User: A tyrosine on one helix marks the site where this nanobody is modelled against its target, a bacterial DUF4358 domain-containing protein.

Target: MVLPDEFISNYYGVDVSTLDEYVFSMSETAVSAETIAILKSKDSGSTDALAASLQTVIDQKRSEMENYLPDQFQIVDKSSVHVEGNYVYLVISEHADSISQIILDGIR

Starting nanobody: QVQLQESGGGLVQAGGSLRLSCAASGNLAELGIMGWYRQAPGKEREFVAAIGITGNPGYADSVKGRFTISRDNAKNTVYLQMNSLKPEDTAVYYCASGPGAYWGQGTQVTVSS

Modelled complex:
């Protein structure tokens, strides 16, 4: 499910006006941690703030799933935010390694 | 199947207060982030507030400082406390899963001048 701009900005604090391109997608259900966020910043000076915002997504999902969904918690726990040039991205998935490589290949 | 039921809407004078409730048919913690949205006549539905499982809230700029979202997972209920109401707050208010996957039927809020 692709997240609306107001949700991304007001809940996760990602200012979409600072981005050239972006996709922010989550599972429709709380029983899945699946998340894909790919943010292309207009300005390289904003990438640290964007990475911090995506780190809060990880931290929140860890807190939500630690006691309820141990399989999903493991997926979240191994996730990390990646910065590559003006791109900041996060993949929370069983297939995170292959999805991340596809993203990286598309950036480079 | 998820069911969301809003209540607490009504007619109120400008400057007044209302508290909306959203009852969920399932375990509210399993619904994840919950939110309130509103739709005025002739306008698109817009975000009002959202709240995470652990109680972390987010608000639209137009309601910051006047509205407070809260949740009680034990009662499977989400609340929206609306203070200092203005005529422009007049809308149908919807409870939803935070990203908008599941929606209630809406409750009318009318603020008279």
């Amino acid at each position: 499910m692709v997240l609306p701009d107001e949700f991304i900005s007001n809940y996760y604090g990602v200012d979409v006006s600072t981005l050239d391109e972006y996709v922010f997608s989550m599972s429709e259900t709380a029983v899945s941690a699946e998340t894909i966020a790919i943010l292309k910043s207009k300005d390289s000076g904003s990438t640290d703030a964007l990475a911090a915002s995506l780190q809060t997504v990880i931290d929140q999902k860890r807190s939500e799933m630690e006691n309820y969904l141990p399989d999903q918690f493991q997926i979240v726990d191994k996730s990390s935010v990646h910065v590559e040039g003006n791109y900041v991205y996060l993949v929370i998935s069983e297939h995170a390694d292959s999805i991340s490589q596809i993203i990286l290949d598309g950036i480079r | 199947q998820v069911q969301l039921q809003e209540s607490g809407g009504g007619l109120v004078q400008a400057g007044g207060s209302l508290r909306l409730s959203c009852a969920a048919s399932g375990n509210l913690a399993e619904l994840g982030i919950m939110g309130w949205y509103r739709q005025a006549p002739g306008k698109e539905r817009e975000f009002v507030a959202a709240i995470g499982i652990t109680g972390n809230p987010g608000y639209a700029d137009s309601v910051k400082g006047r509205f407070t979202i809260s949740r009680d997972n034990a009662k499977n209920t989400v609340y929206l406390q609306m203070n200092s109401l203005k005529p422009e707050d007049t809308a149908v208010y919807y409870c939803a899963s935070g990203p908008g996957a599941y929606w209630g039927q809406g409750t009318q809020v009318t603020v008279s001048s």

What surrounds that tyrosine?

Reply: Target Y11 shares a helix with F7 and N10. Another helix supplies T56, D59, Q60, S63 and E64, and loops contribute M1, L3 and E28 to A30. Numbering is sequential along each chain, not by an antibody scheme. All structures and outcomes here are computer predictions, not measurements.

User: The starting nanobody is our baseline. The first candidate is I33W/G98L/P99L. Binder I33, in CDR1, rests against target F7 and Y11; in CDR3, G98 grazes target F7 and P99 meets M1 and L3. Keep or toss?

Reply: Toss; predicted binding is far worse, and no reliable pose emerges. All three side chains grow, so crowding is plausible, but none can be blamed alone.

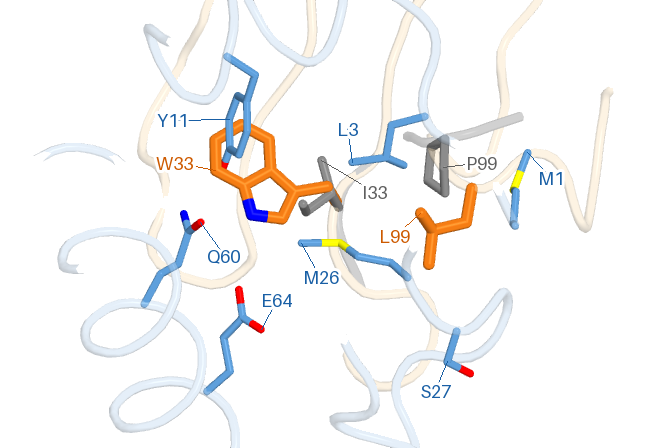
I33W/P99L overlaid on the baseline pose near target M1, L3 and Y11, with old side chains gray, new ones orange and target residues blue. Throughout, dashed lines are the polar contacts of just the one model drawn; the discussion ignores those that don't recur across predictions.

User: Binder G58, in CDR2, brushes target N10 and Y11, and G100, in CDR3, brushes M1. Is G58N/G100T enhancing, neutral or detrimental?

Reply: Detrimental, by prediction, with no dependable placement. Glycine fits tight spaces and unusual backbone angles, and either position might need that.

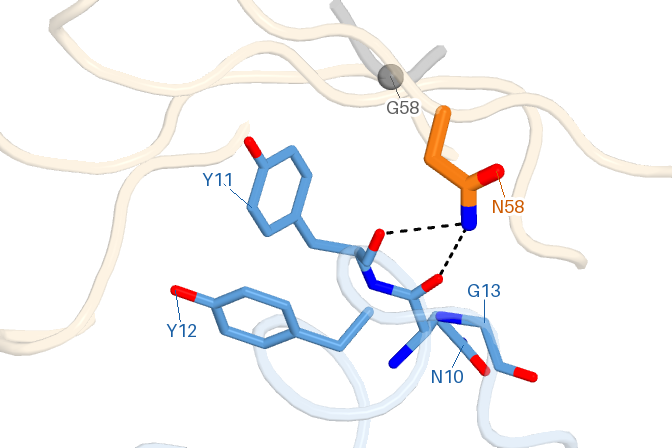
G58N beside target N10, Y11 and Y12.

User: Binder I53, in CDR2, lies against target E64, and P99 against M1 and L3. Does I53S/P99F bind more strongly than the baseline?

Reply: No, predicted binding weakens, and the pose is uncertain. Serine offers less nonpolar surface, while phenylalanine may be too bulky beside the target's N-terminus.

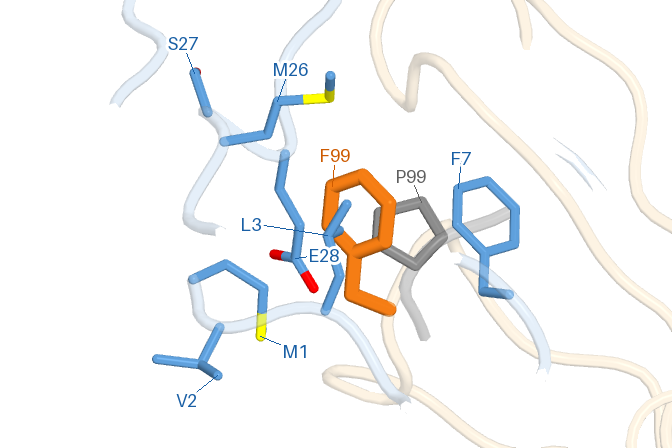
P99F near target M1, L3 and F7.

User: Is I51F/G98S an upgrade? Binder I51, in CDR2, only skims target Y11, as G98 does F7.

Reply: No, a predicted downgrade, without a trustworthy pose. Such faint contacts explain little, though both positions may lack room to grow.

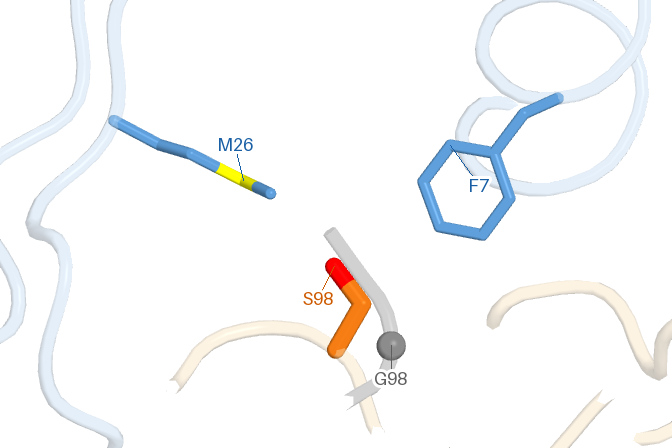
G98S near target F7 and M26.

User: In CDR2, binder N56 makes a backbone hydrogen bond to target Y11. In CDR3, P99 meets target M1 and L3, and A101 meets E28. Is N56F/P99A/A101T neutral for binding?

Reply: No, it's predicted to be beneficial, and becomes the baseline. Binder F56 keeps the hydrogen bond and adds packing against target Y11 and Q60. A99 retains only target M1, and T101 has no consistent partner. The ring's added surface is a plausible cause, though the mutations aren't tested separately.

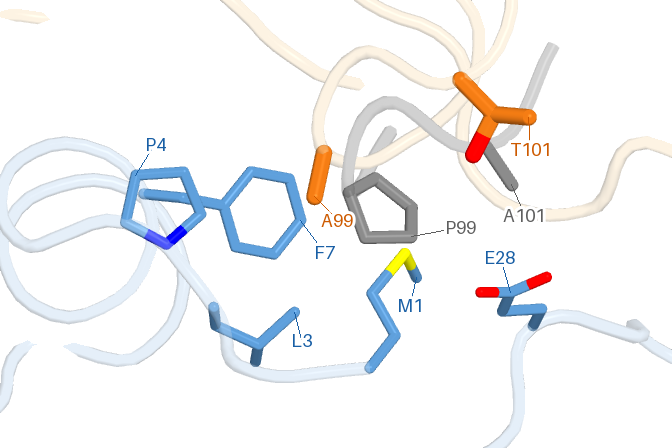
P99A/A101T near target M1, L3 and E28.

User: How would you describe the impact of I33F/I51A? Binder I33 sits on target F7 and Y11, while I51 hardly reaches Y11.

Reply: Strongly positive in the prediction, so both mutations carry forward. Binder F33 spans target L3, F7, Y11 and Q60, while A51 stays peripheral. Binder I53 gains contact with target A30 and a backbone hydrogen bond to E64. Framework F47 trades target E6 for Y11, and binder G52 loses its hydrogen bond to Y11. A phenyl ring probably suits this aromatic patch, and the smaller A51 may help CDR2 settle.

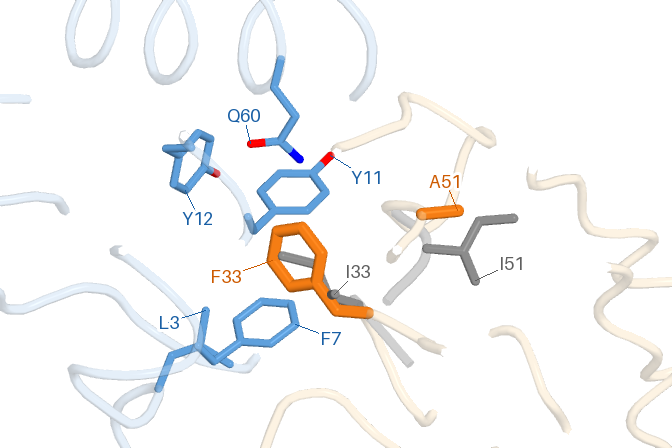
I33F/I51A near target L3, F7, Y11 and Q60.

User: Binder A50, in CDR2, nestles against target F7 and Y11. Binder F56 now lies along target T56, D59 and Q60, still bonded to Y11. A50V/F56T: keep or toss?

Reply: Toss; computed binding drops sharply, and no convincing complex forms. Valine may crowd the target's rings, and threonine cannot cover the helix as phenylalanine does.

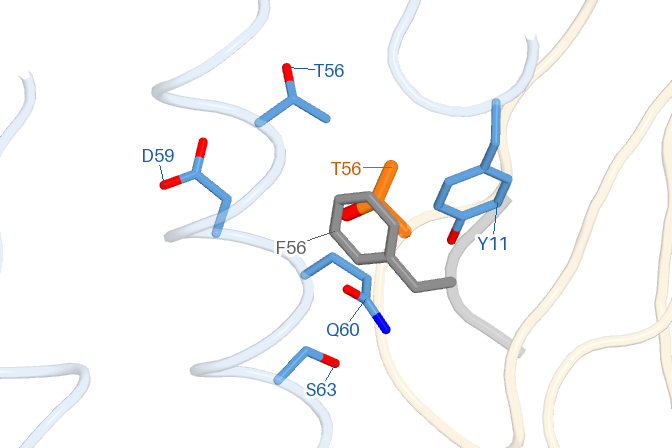
F56T overlaid on the baseline pose near target Y11, T56, D59 and Q60.

User: Neither binder L31 in CDR1 nor S97 in CDR3 has a lasting target contact. How would you classify L31I/S97T?

Reply: Enhancing, as modelled, making this the new baseline. Binder I31 grazes target M1 and E28, and T97 grazes E28. Elsewhere, binder E30 gains a hydrogen bond to target T29, F33 reaches E28, and F47 meets F7. Both new side chains branch near the backbone, so they may help indirectly by steadying the loops.

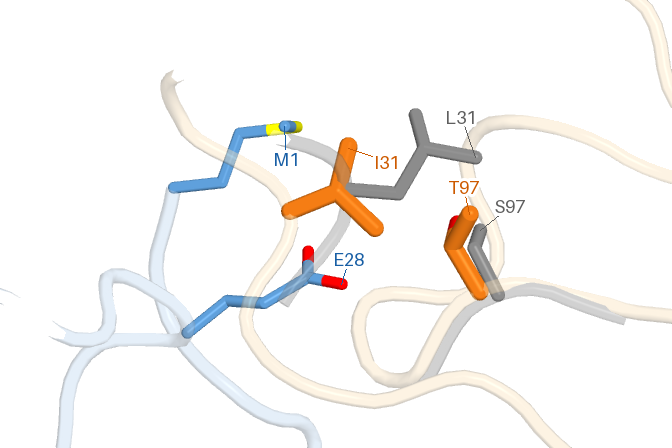
L31I/S97T near target M1 and E28.

User: Binder F33 covers target L3, F7, Y11, E28 and Q60. Binder G52 lightly touches target Y11, Q60 and E64, and G58 skims Y11. Does F33M/G52I/G58Y strengthen binding?

Reply: No, predicted binding weakens greatly, with no credible pose. Flexible methionine replaces a flat ring, and two glycines gain bulk close to target Y11; any of these could disrupt the fit.

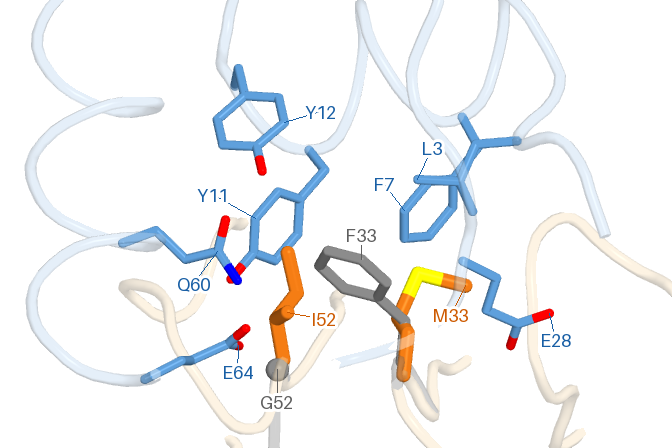
F33M/G52I overlaid on the baseline pose near target F7, Y11, Q60 and E64.

User: Is F56L/T101P an upgrade? Binder F56 lines the target helix bearing Q60, and T101 now rests on target M1.

Reply: No, a large predicted downgrade, and the placement is unreliable. Leucine offers less flat surface, and proline could distort the CDR3 backbone.

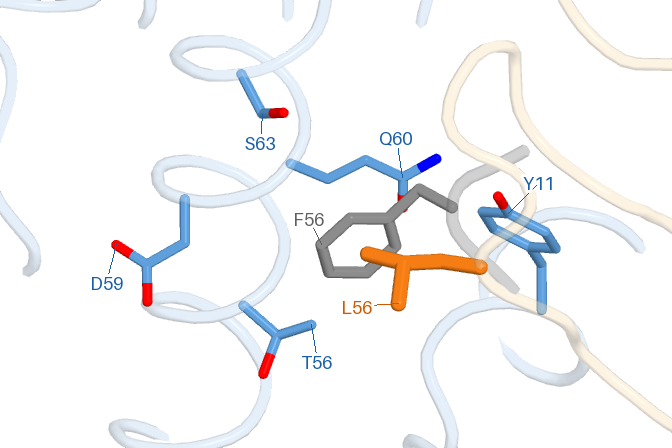
F56L near target Y11, T56, D59 and Q60.

User: Binder A51 skims target Y11, while T54, also in CDR2, hydrogen-bonds to target S63 and leans on E64. Is A51Y/T54Q neutral?

Reply: No, it's predicted to be very detrimental, leaving the pose unresolved. Glutamine may overshoot the short reach to target S63, and tyrosine may overfill position 51, echoing the candidate with phenylalanine there.

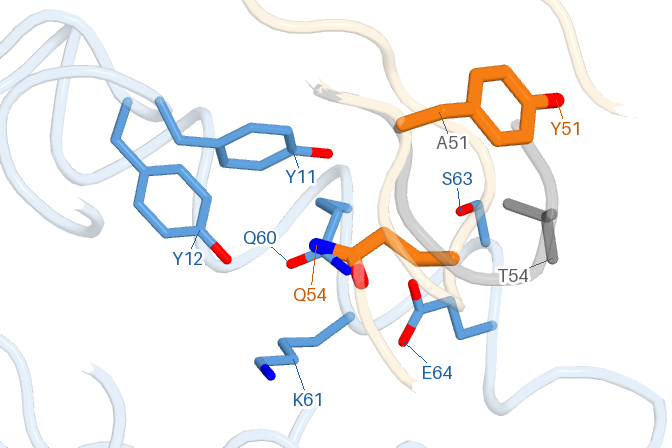
A51Y/T54Q overlaid on the baseline pose near target Y11, S63 and E64.

User: What impact does F56L/P57A have? Binder F56 contacts target T56, D59 and Q60 and bonds to Y11, which binder P57 just brushes.

Reply: Strongly negative, the model suggests. Binder L56 keeps the backbone bond and target Q60 but gives up T56 and D59; A57 still brushes Y11. The hydrogen bonds from binder E30 to target T29 and binder I53 to target E64 disappear. Leucine seems to cover too little of the helix, though losing proline's rigidity may also matter.

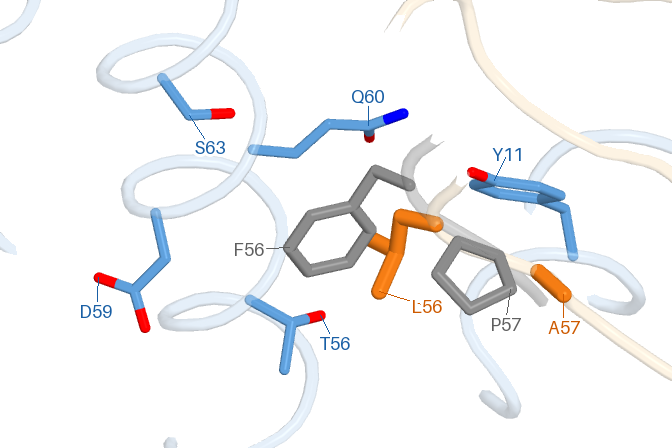
F56L/P57A near target Y11, T56, D59 and Q60.

User: Binder F33 spans the patch around target F7 and Y11. Binder A99 touches target M1 and makes a backbone hydrogen bond to E28. F33L/A99H: keep or toss?

Reply: Toss; predicted binding is much worse, and the nanobody shifts. Binder L33 touches only target I8 and Y11, while H99 meets I8 and E28 and bonds to the M26 backbone. Binder E30 and Y37 find new hydrogen bonds, but those to target T29 and E64 vanish, as does binder F47's contact with Y11. The original fit probably depends on a ring at 33, a small residue at 99, or both.

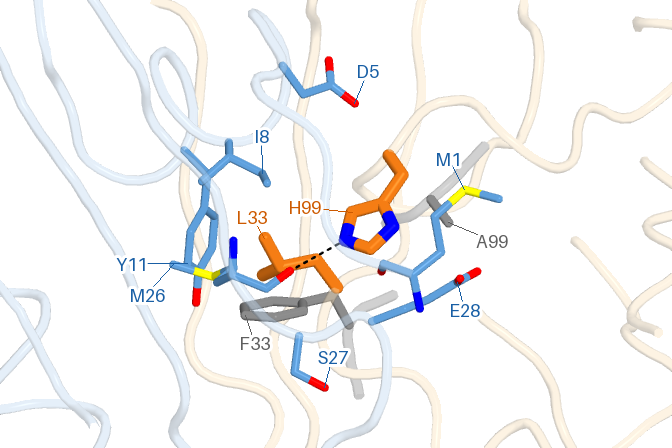
F33L/A99H near target I8, Y11, M26 and E28.

User: Binder I31 grazes target M1 and E28, F56 lines the Q60 helix, and Y59 grazes target N10. How would you classify I31P/F56V/Y59S?

Reply: Severely detrimental, by prediction, with no settled pose. The ring at 56 is gone again, but proline could also bend CDR1, and losing Y59 could loosen CDR2.

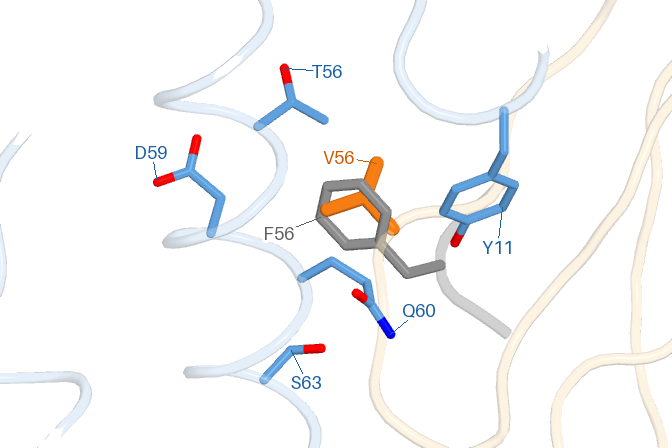
F56V overlaid on the baseline pose near target Y11, T56, D59 and Q60.

User: Binder A51 and P57 both skim target Y11, and G98 makes a backbone hydrogen bond to target E28. Does A51N/P57A/G98A beat the baseline?

Reply: No, computed binding is far weaker. Binder N51 and A57 still skim target Y11, but A98 presses against F7 instead of bonding to E28. Target E28 also loses binder F33 and its bond to A99, and target T29 loses its bond to binder E30. Even a methyl group at 98 may displace CDR3, although the CDR2 mutations could contribute.

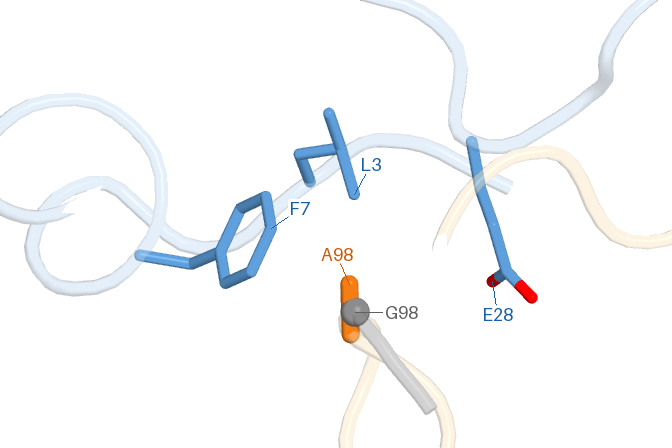
G98A near target L3, F7 and E28.

User: Is F56P/T101G an upgrade? Binder F56 bonds to target Y11 and lines the Q60 helix, while T101 meets target M1.

Reply: No, a steep predicted downgrade, lacking a believable pose. Proline removes both the ring and the backbone NH at 56, and glycine leaves no side chain for target M1.

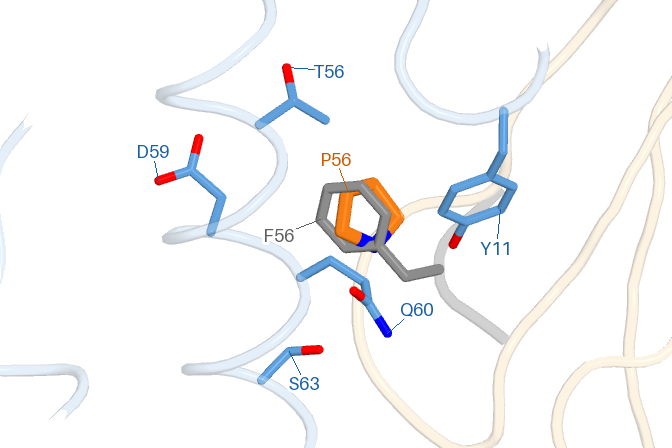
F56P overlaid on the baseline pose near target Y11, T56, D59 and Q60.

User: Binder G58 lightly touches target Y11, and Y102, in CDR3, has no regular partner on the target. Is G58F/Y102L neutral?

Reply: No, it's predicted to be highly detrimental, and the docking is uncertain. Every candidate replacing G58 fares worse, hinting at little room there, though each carries other mutations.

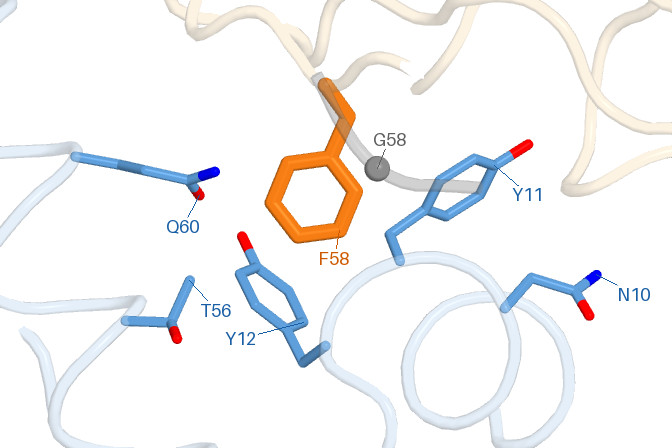
G58F near target N10, Y11 and Q60.

User: Which design is best overall?

Reply: The one carrying L31I/I33F/I51A/N56F/S97T/P99A/A101T. Its interface is modelled with confidence, and its predicted binding is far better than the start's.

Final nanobody: QVQLQESGGGLVQAGGSLRLSCAASGNLAEIGFMGWYRQAPGKEREFVAAAGITGFPGYADSVKGRFTISRDNAKNTVYLQMNSLKPEDTAVYYCATGAGTYWGQGTQVTVSS

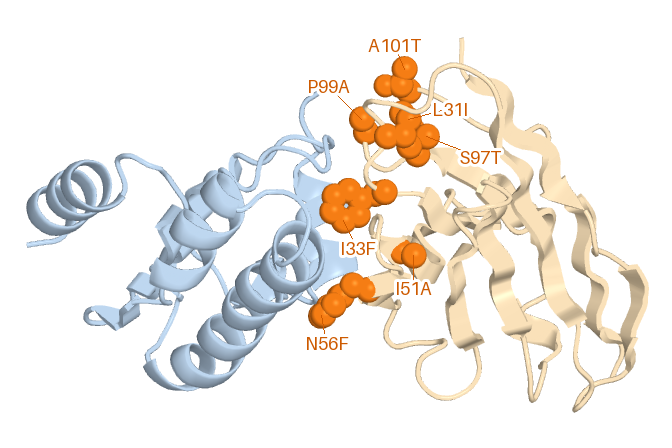
The final complex, with the target pale blue, the binder pale orange and mutated side chains as orange spheres.

User: So what does this target want from a binder?

Reply: The predictions favor a nonpolar core over target F7 and Y11, made by binder F33, F47 and a small A50. They favor another phenylalanine at binder 56, lying along target T56, D59 and Q60 with its backbone bonded to Y11. Nonpolar binder I53 meets target A30 and E64, and the short, polar T54 bonds to target S63.

At the other edge, target E28 takes backbone hydrogen bonds from binder G32, G98 and A99, target T29 bonds to binder E30, and target M1 meets the compact binder A99 and T101. Branched I31 and T97 seem to support that arrangement.

The predictions disfavor swapping either phenylalanine at 33 or 56 for a nonaromatic residue, adding bulk at 50, 51 or 99, and replacing the glycines at 52, 58 and 98. Tryptophan at 33 may be too large. Since every candidate combines mutations, each single-position preference remains an inference.